User: A phenylalanine on a target helix sits among the hydrophobic residues of this site on the electron transfer flavoprotein subunit beta from Nitrospinota. How do edits change a 91-residue minibinder against it?

Target: MKIIVCVKQTLDTAAKVEIKDGSVHAPGAARIMNPYDEFAVEEAKLIKDRHPETEILAISIGPNAEVLKSALAMGADRALHLCDPLFDSLEGLGIAHVLSKAIERESYDLILCGRQAVDWDRAQAGPALAVFLGIPCVSVVTRLEFSEDYKRATATRQIEGGSEILECPLPLLLTCQKGLNLPRLPSLKGIMAAKKKTVEVLTAADLQLASDFSQGFHFASAAELALPPAHESAHMVQGEAADQARELVALLRNKEKVV

Starting binder: GMRLRLERARIEDGILILDFTDEDGNPVTVRLDKSKYKRGRSMNYLELFLDQFAEVYEEAERLGFKELMKILKETFNKNLKRWVDEYERER

This is the structural model for those sequences.
Amino acid sequence: MKIIVCVKQTLDTAAKVEIKDGSVHAPGAARIMNPYDEFAVEEAKLIKDRHPETEILAISIGPNAEVLKSALAMGADRALHLCDPLFDSLEGLGIAHVLSKAIERESYDLILCGRQAVDWDRAQAGPALAVFLGIPCVSVVTRLEFSEDYKRATATRQIEGGSEILECPLPLLLTCQKGLNLPRLPSLKGIMAAKKKTVEVLTAADLQLASDFSQGFHFASAAELALPPAHESAHMVQGEAADQARELVALLRNKEKVV
Amino acid sequence: GMRLRLERARIEDGILILDFTDEDGNPVTVRLDKSKYKRGRSMNYLELFLDQFAEVYEEAERLGFKELMKILKETFNKNLKRWVDEYERER
Repeated sequence: MKIIVCVKQTLDTAAKVEIKDGSVHAPGAARIMNPYDEFAVEEAKLIKDRHPETEILAISIGPNAEVLKSALAMGADRALHLCDPLFDSLEGLGIAHVLSKAIERESYDLILCGRQAVDWDRAQAGPALAVFLGIPCVSVVTRLEFSEDYKRATATRQIEGGSEILECPLPLLLTCQKGLNLPRLPSLKGIMAAKKKTVEVLTAADLQLASDFSQGFHFASAAELALPPAHESAHMVQGEAADQARELVALLRNKEKVV
Repeated sequence: GMRLRLERARIEDGILILDFTDEDGNPVTVRLDKSKYKRGRSMNYLELFLDQFAEVYEEAERLGFKELMKILKETFNKNLKRWVDEYERER
């Protein structure tokens, strides 16, 4: 099984240090990895523990790679660092687009992302990444299981007022919620193995993104982005979601065949 | 054969509106009542993706990200044939 884990560093490493009574006081150690991303890395490792042929690729976008070294120590096999000044000002949708350009170069069965806090990256990066890759997304996952052949996943997700159980074919993107697992500390063997692994760096040029790529994410007025008015439809699709999907398929396949 | 191409997507009052053109340039508009999407144990890619795509596209439109909206449409069009083929195979 091939698993991609998206991780991000959430904290500055700078901390205030003071000397008091001849000893050093450093309030609060900075975290290197977002806690929700730890659930994602641990879930990939748990899958690998049950299926040893699993390859885990950790990917991060940002100015430094320390979070990726943590992911390697936790059990990732490879690490890919998306690093370019053009990425530093991107929002969640722009981040998802750059991630998709890197990920489409890889083979994968599963993508695991941490659920982001509302104030972090606009809370849309995971679902948007799935859309850019043309794969389904199940968000806020609290339980993950697989069929015996590892061709289908069963995900339990948190929703308003309860939970929902979905069975989906692979490839699939999941956003990981608190309670999915209990992230373990890296083992000494894992830390030593991680020191022998290199972090591959990709720039905007390596991803074949134009130097003005970020200009496509400028705000524009609603008038400048207005689409052509909708034409009056001869077709209105009704009924349950399965009926609506069937009718859409019929329209796409058969509309062009007659008359 | 002839294919529909998505030109525009939006959500109005819980209805996903998809504006297509055919190869002859004729418009086709499809309206899907998003509130009637049931999420069950065995969903296919098309059912799950339509819900997600509408949410992401609406967010891109709200933020005014013109190039991102173009990329989202192209991604939809690239994958639509595959999802339709998979949907029919599962039946």

Expert: That residue is target F132. All structures and changes in binding here are computed, not measured. Each variant is compared with the template, the best design so far. Residues belong to the binder unless marked as the target's.

User: What does T75F/E88Q do?

Expert: Computed binding goes down. In the template's third helix, T75 rests on target F132 and E88 forms a salt bridge with target R253. The variant cannot be placed reliably, so crowding by the new ring is only a possibility.

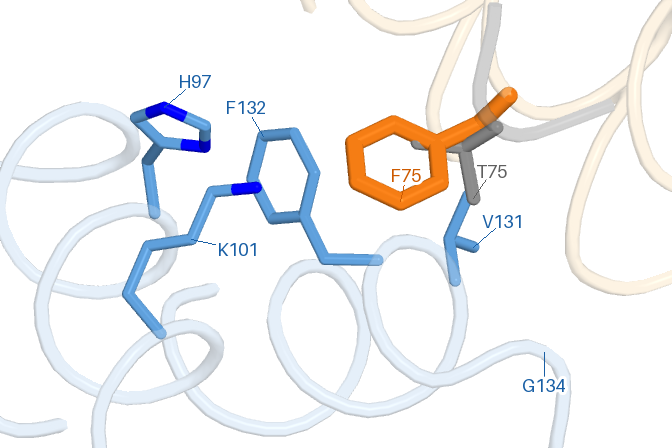
T75F near target V131 and F132, with the old side chain gray, the new one orange and target residues blue. In every panel, a dashed line is a polar contact in that particular model; the text counts only contacts that most of the models share.

User: And M43R/Y57R/F65L?

Expert: This variant ranks lower. The template's loop residue F65 lies against target L93 and F217, while M43 and Y57 make little contact. Leucine may cover that hydrophobic patch less well, but no dependable structure confirms it.

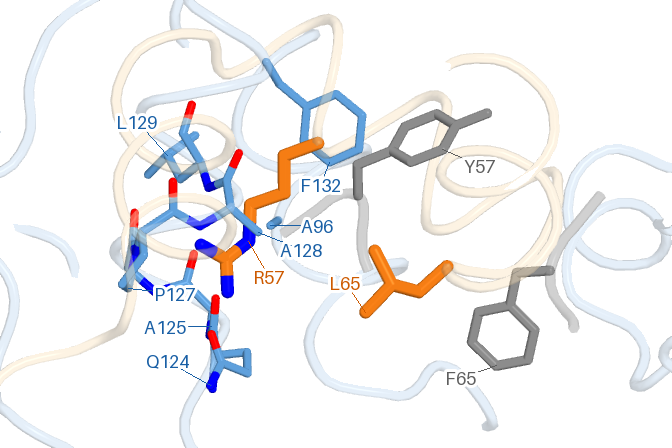
F65L and Y57R laid onto the template's pose, near target A128 and F132.

User: How does K36R/E59T/E88R fare?

Expert: It ranks about level, and the template stays. None of the new side chains holds a steady contact. Both E88 and D85 lose their salt bridges to target R253, suggesting that these pairs are dispensable here.

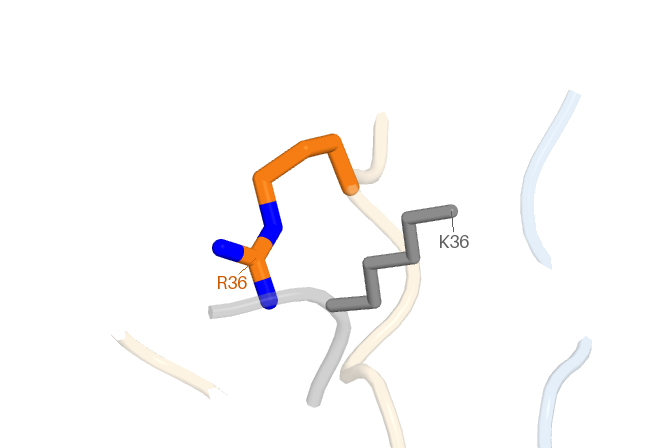
K36R, with the old binder laid onto the new pose.

User: What about D33H/K36W/L48Y?

Expert: The calculation disfavors it. In the template, D33 and K36 make backbone hydrogen bonds to target Q244 and A241, and L48 meets target P136. Three rings may be hard to accommodate, though the variant's placement is uncertain.

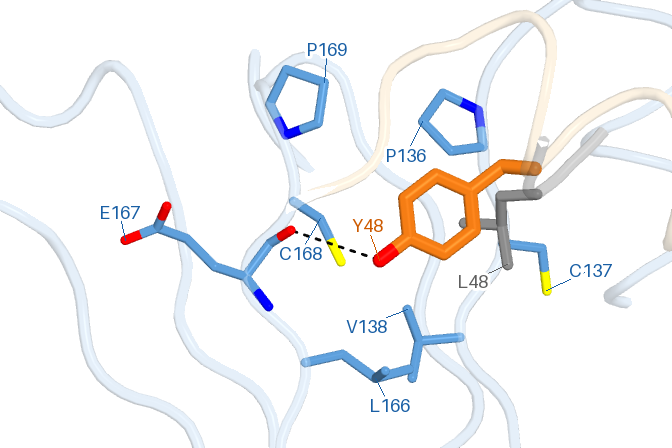
L48Y near target P136, C137 and P169.

User: And R8Y/F53I/R91D?

Expert: Predicted binding hardly moves, so nothing is kept. On the first strand, Y8 still touches target P228 but loses arginine's hydrogen bond. F53's faint contact disappears, and D91 removes a positive charge beside target R246, without net benefit.

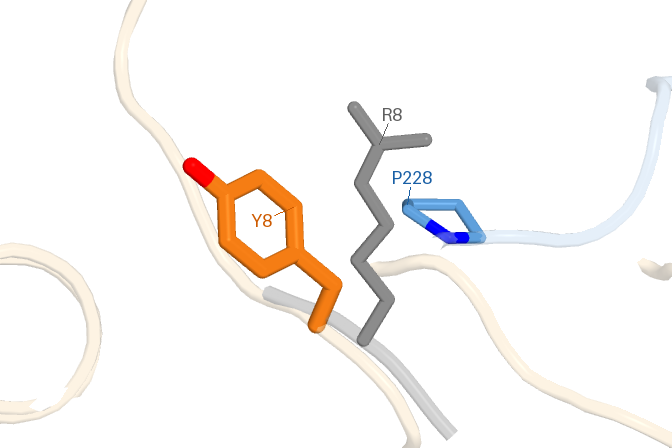
R8Y beside target P228, with the old binder laid onto the new pose.

User: What comes of Y45W/E67T?

Expert: A large predicted gain makes this the template. In the second helix, W45 gives up tyrosine's hydrogen bond to the target P171 backbone, keeps target P136 and P169, and adds target C168. T67 loses contact with target G216. Elsewhere, F49, E86 and E90 reach target I135, P169 and R152, respectively. The broader indole plausibly covers the proline-rich patch better, although neither edit is tested alone.

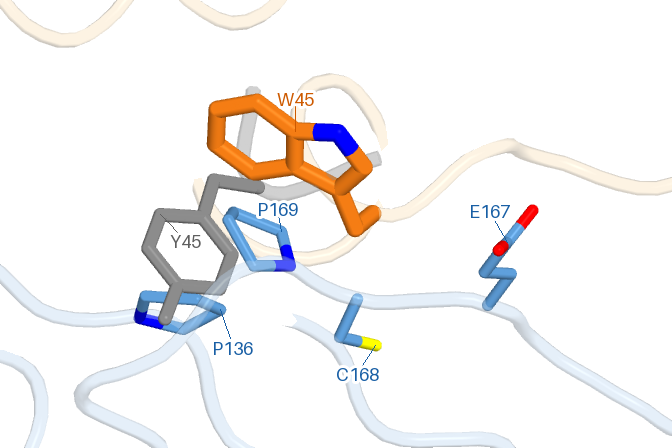
Y45W near target P136, C168 and P169, with the old binder laid onto the new pose.

User: How about K36I/E88W?

Expert: Computed binding drops sharply. Beforehand, K36 only grazes the target, while E88 touches target V249 and pairs with target R253. No reliable complex emerges. Since arginines are tolerated at both positions in the starting design, hydrophobic replacements may be the trouble.

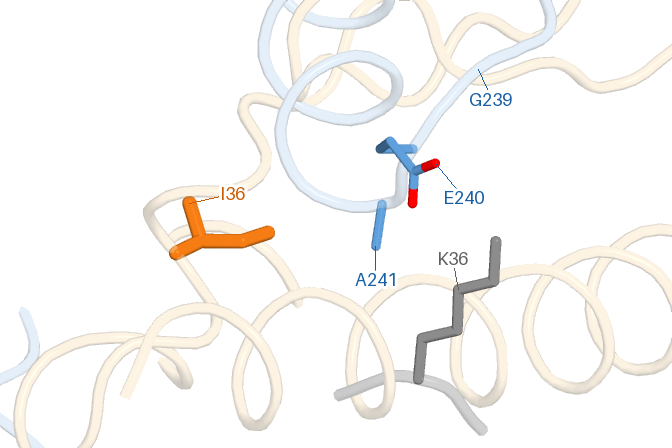
K36I laid onto the template's pose, near target G239 and E240.

User: And R10N/R82E?

Expert: It is far inferior by the score. Position 10 has no steady contact either way. R82, in the third helix, donates a hydrogen bond to the target G134 backbone. Glutamate cannot do that, which may explain the loss.

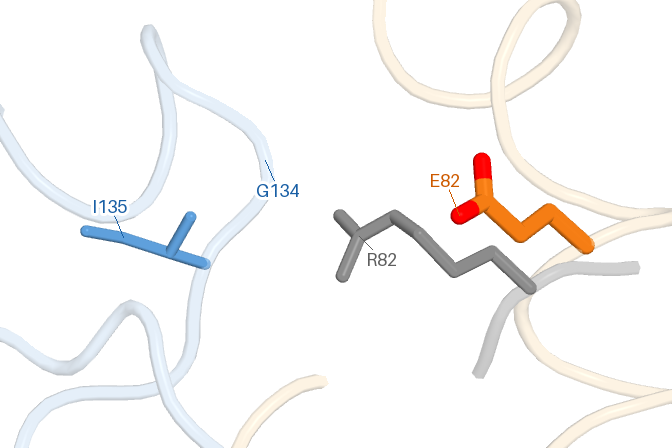
R82E near target G134 and I135.

User: What does D19Q/M43V do?

Expert: It ranks much lower. In the template, D19 has no steady partner and M43 merely brushes target E164 and L166. The variant's position is unresolved, and the contacts do not explain the result.

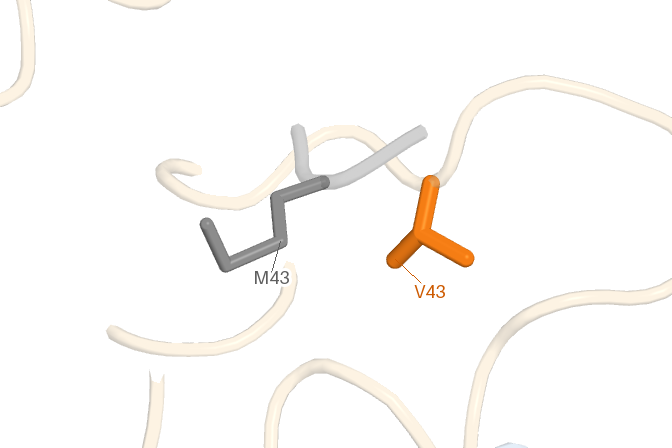
M43V laid onto the template's pose.

User: What about R62Y/L80R/W83L?

Expert: The predicted loss is large. R80 barely reaches target L252, where leucine sits snugly, and L83 loses tryptophan's packing and hydrogen bond at target G134. Y62 removes a like-charge pairing with target R122, but the third-helix losses probably outweigh that relief.

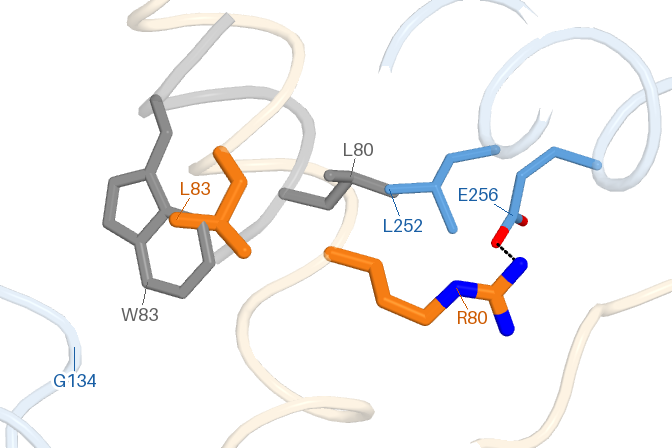
L80R and W83L near target L252 and G134.

User: And R41F/T75W?

Expert: The calculation strongly disfavors it. The template's R41 and T75 touch only lightly, the latter along target V131 to G134. As with T75F, a ring there may be too bulky, but both variants carry a second edit and lack a trustworthy structure.

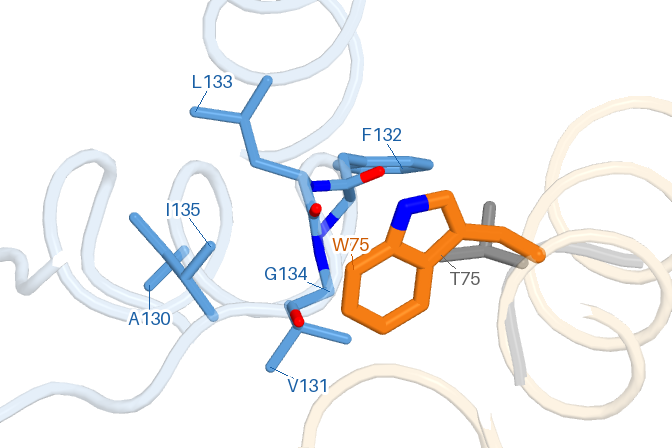
T75W laid onto the template's pose, near target F132 and G134.

User: How does R8Y/E59Q compare?

Expert: It is roughly equal by the score, leaving the template unchanged. Y8 picks up target P228. Q59 stays against target L93 but loses the salt bridge to target R122, so that bridge is either minor or compensated.

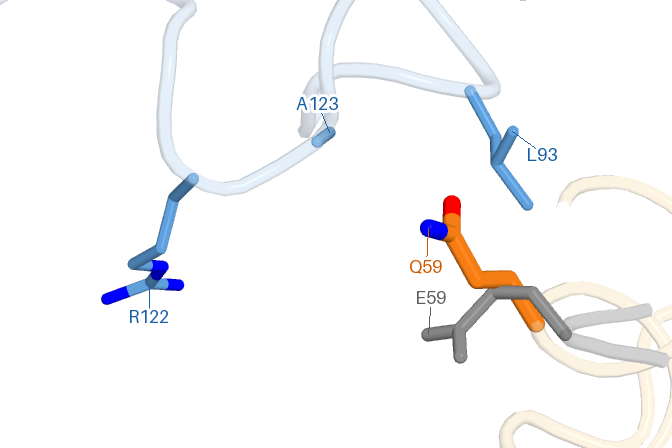
E59Q near target L93, R122 and A123.

User: And L4D/R8I/T29L?

Expert: Computed binding goes far down. I8 reaches target P228 and L29 adds a backbone hydrogen bond to target H235, but D4 loses leucine's contact with target L251. Replacing that hydrophobic loop residue with a charge may cost more than the strands gain.

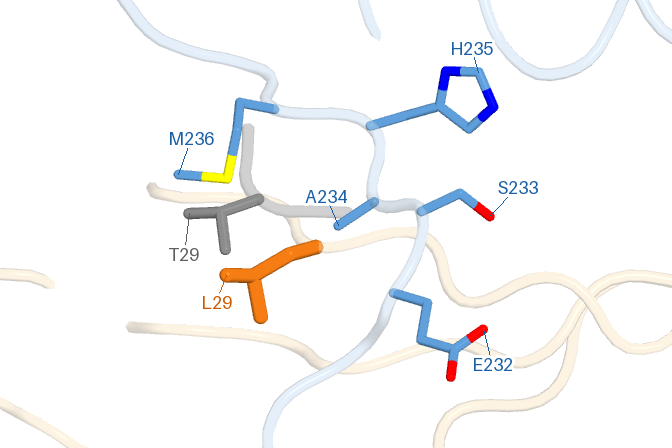
T29L near target H235 and M236.

User: What happens with T67E/I71R?

Expert: It ranks higher and becomes the template. In the third helix, R71 keeps isoleucine's packing against target H97 and F132, adding hydrogen bonds to target H97 and S100 and a salt bridge to target E104. Arginine seems suited to this boundary, with its stem on the rings and its tip among polar groups. The restored E67 has no steady contact, though its contribution is not isolated.

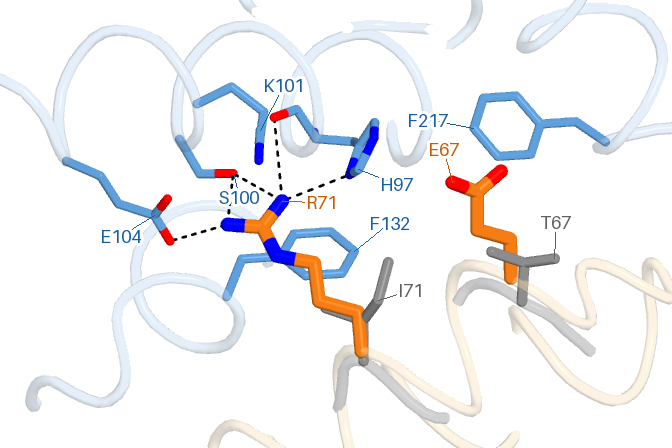
I71R and T67E with target H97, S100, E104 and F132.

User: How about R31F/E59A/T75Y?

Expert: A large predicted loss follows. In the template, R31 lies on target M236 and pairs backbones with target V237, E59 touches target L93, and T75 hydrogen-bonds to the target F132 backbone. Again an aromatic at 75 accompanies an uncertain placement, which suggests crowding without proving it.

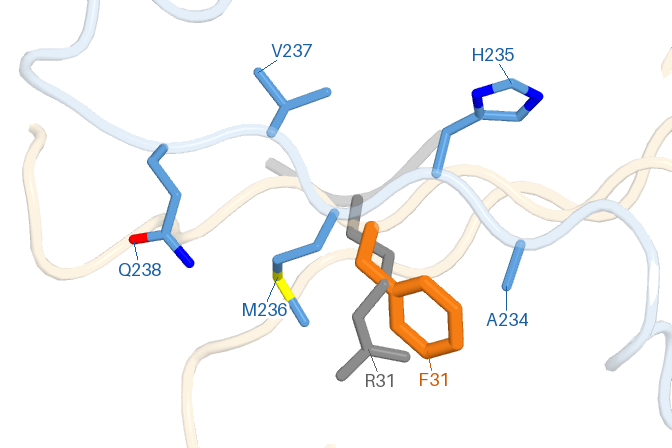
R31F near target M236 and V237.

User: And F49Y/D51F/L68A?

Expert: The calculation favors it, and all three edits are kept. In the second helix, Y49 retains the ring's contacts with target V131, G134 and I135 and adds a hydrogen bond to the target V131 backbone, presumably through its hydroxyl. F51 has no steady partner. A68 keeps only target F132, while F65 gains target H97 and L72 regains target V131. The new bond, the repacking or both may help.

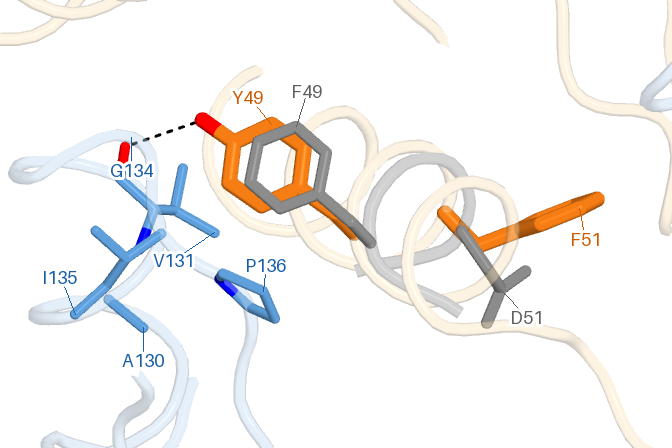
F49Y and D51F with target V131, G134 and I135.

User: Which design ranks highest overall?

Expert: The one carrying Y45W/F49Y/D51F/L68A/I71R, which is far superior to the start by the score and has a confidently predicted interface.

Final binder: GMRLRLERARIEDGILILDFTDEDGNPVTVRLDKSKYKRGRSMNWLELYLFQFAEVYEEAERLGFKEAMKRLKETFNKNLKRWVDEYERER

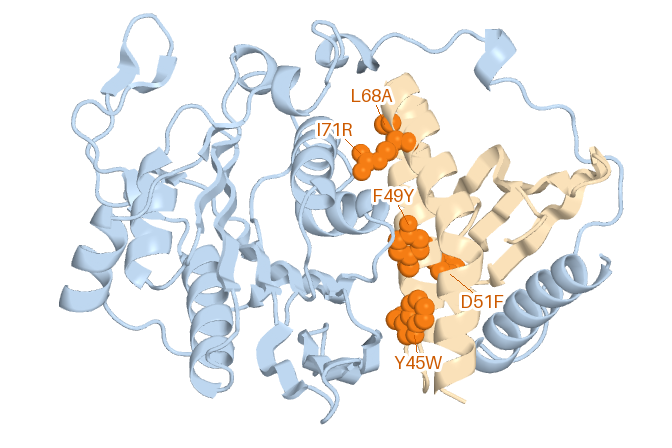
The final complex, with the target pale blue, the binder pale orange and side chains that differ from the start as orange spheres.

User: What does this target want from a binder?

Expert: The predictions favor hydrophobic packing combined with hydrogen bonds to the target backbone from V131 to G134. That means tyrosine at 49, a small polar residue at 75, arginine at 82 and tryptophan at 83. On either side, they favor a broad aromatic at 45 against target P136 and P169, and arginine at 71 reaching from target F132 to E104. Leucines at 4 and 80 meet target L252, and F65 covers target L93 and F217.

They disfavor variants with aromatics at 75, charges at 4 or 80, or an acid at 82, while salt bridges to target R122 and R253 appear more negotiable. Because the edits come in groups, each single-position preference remains an inference.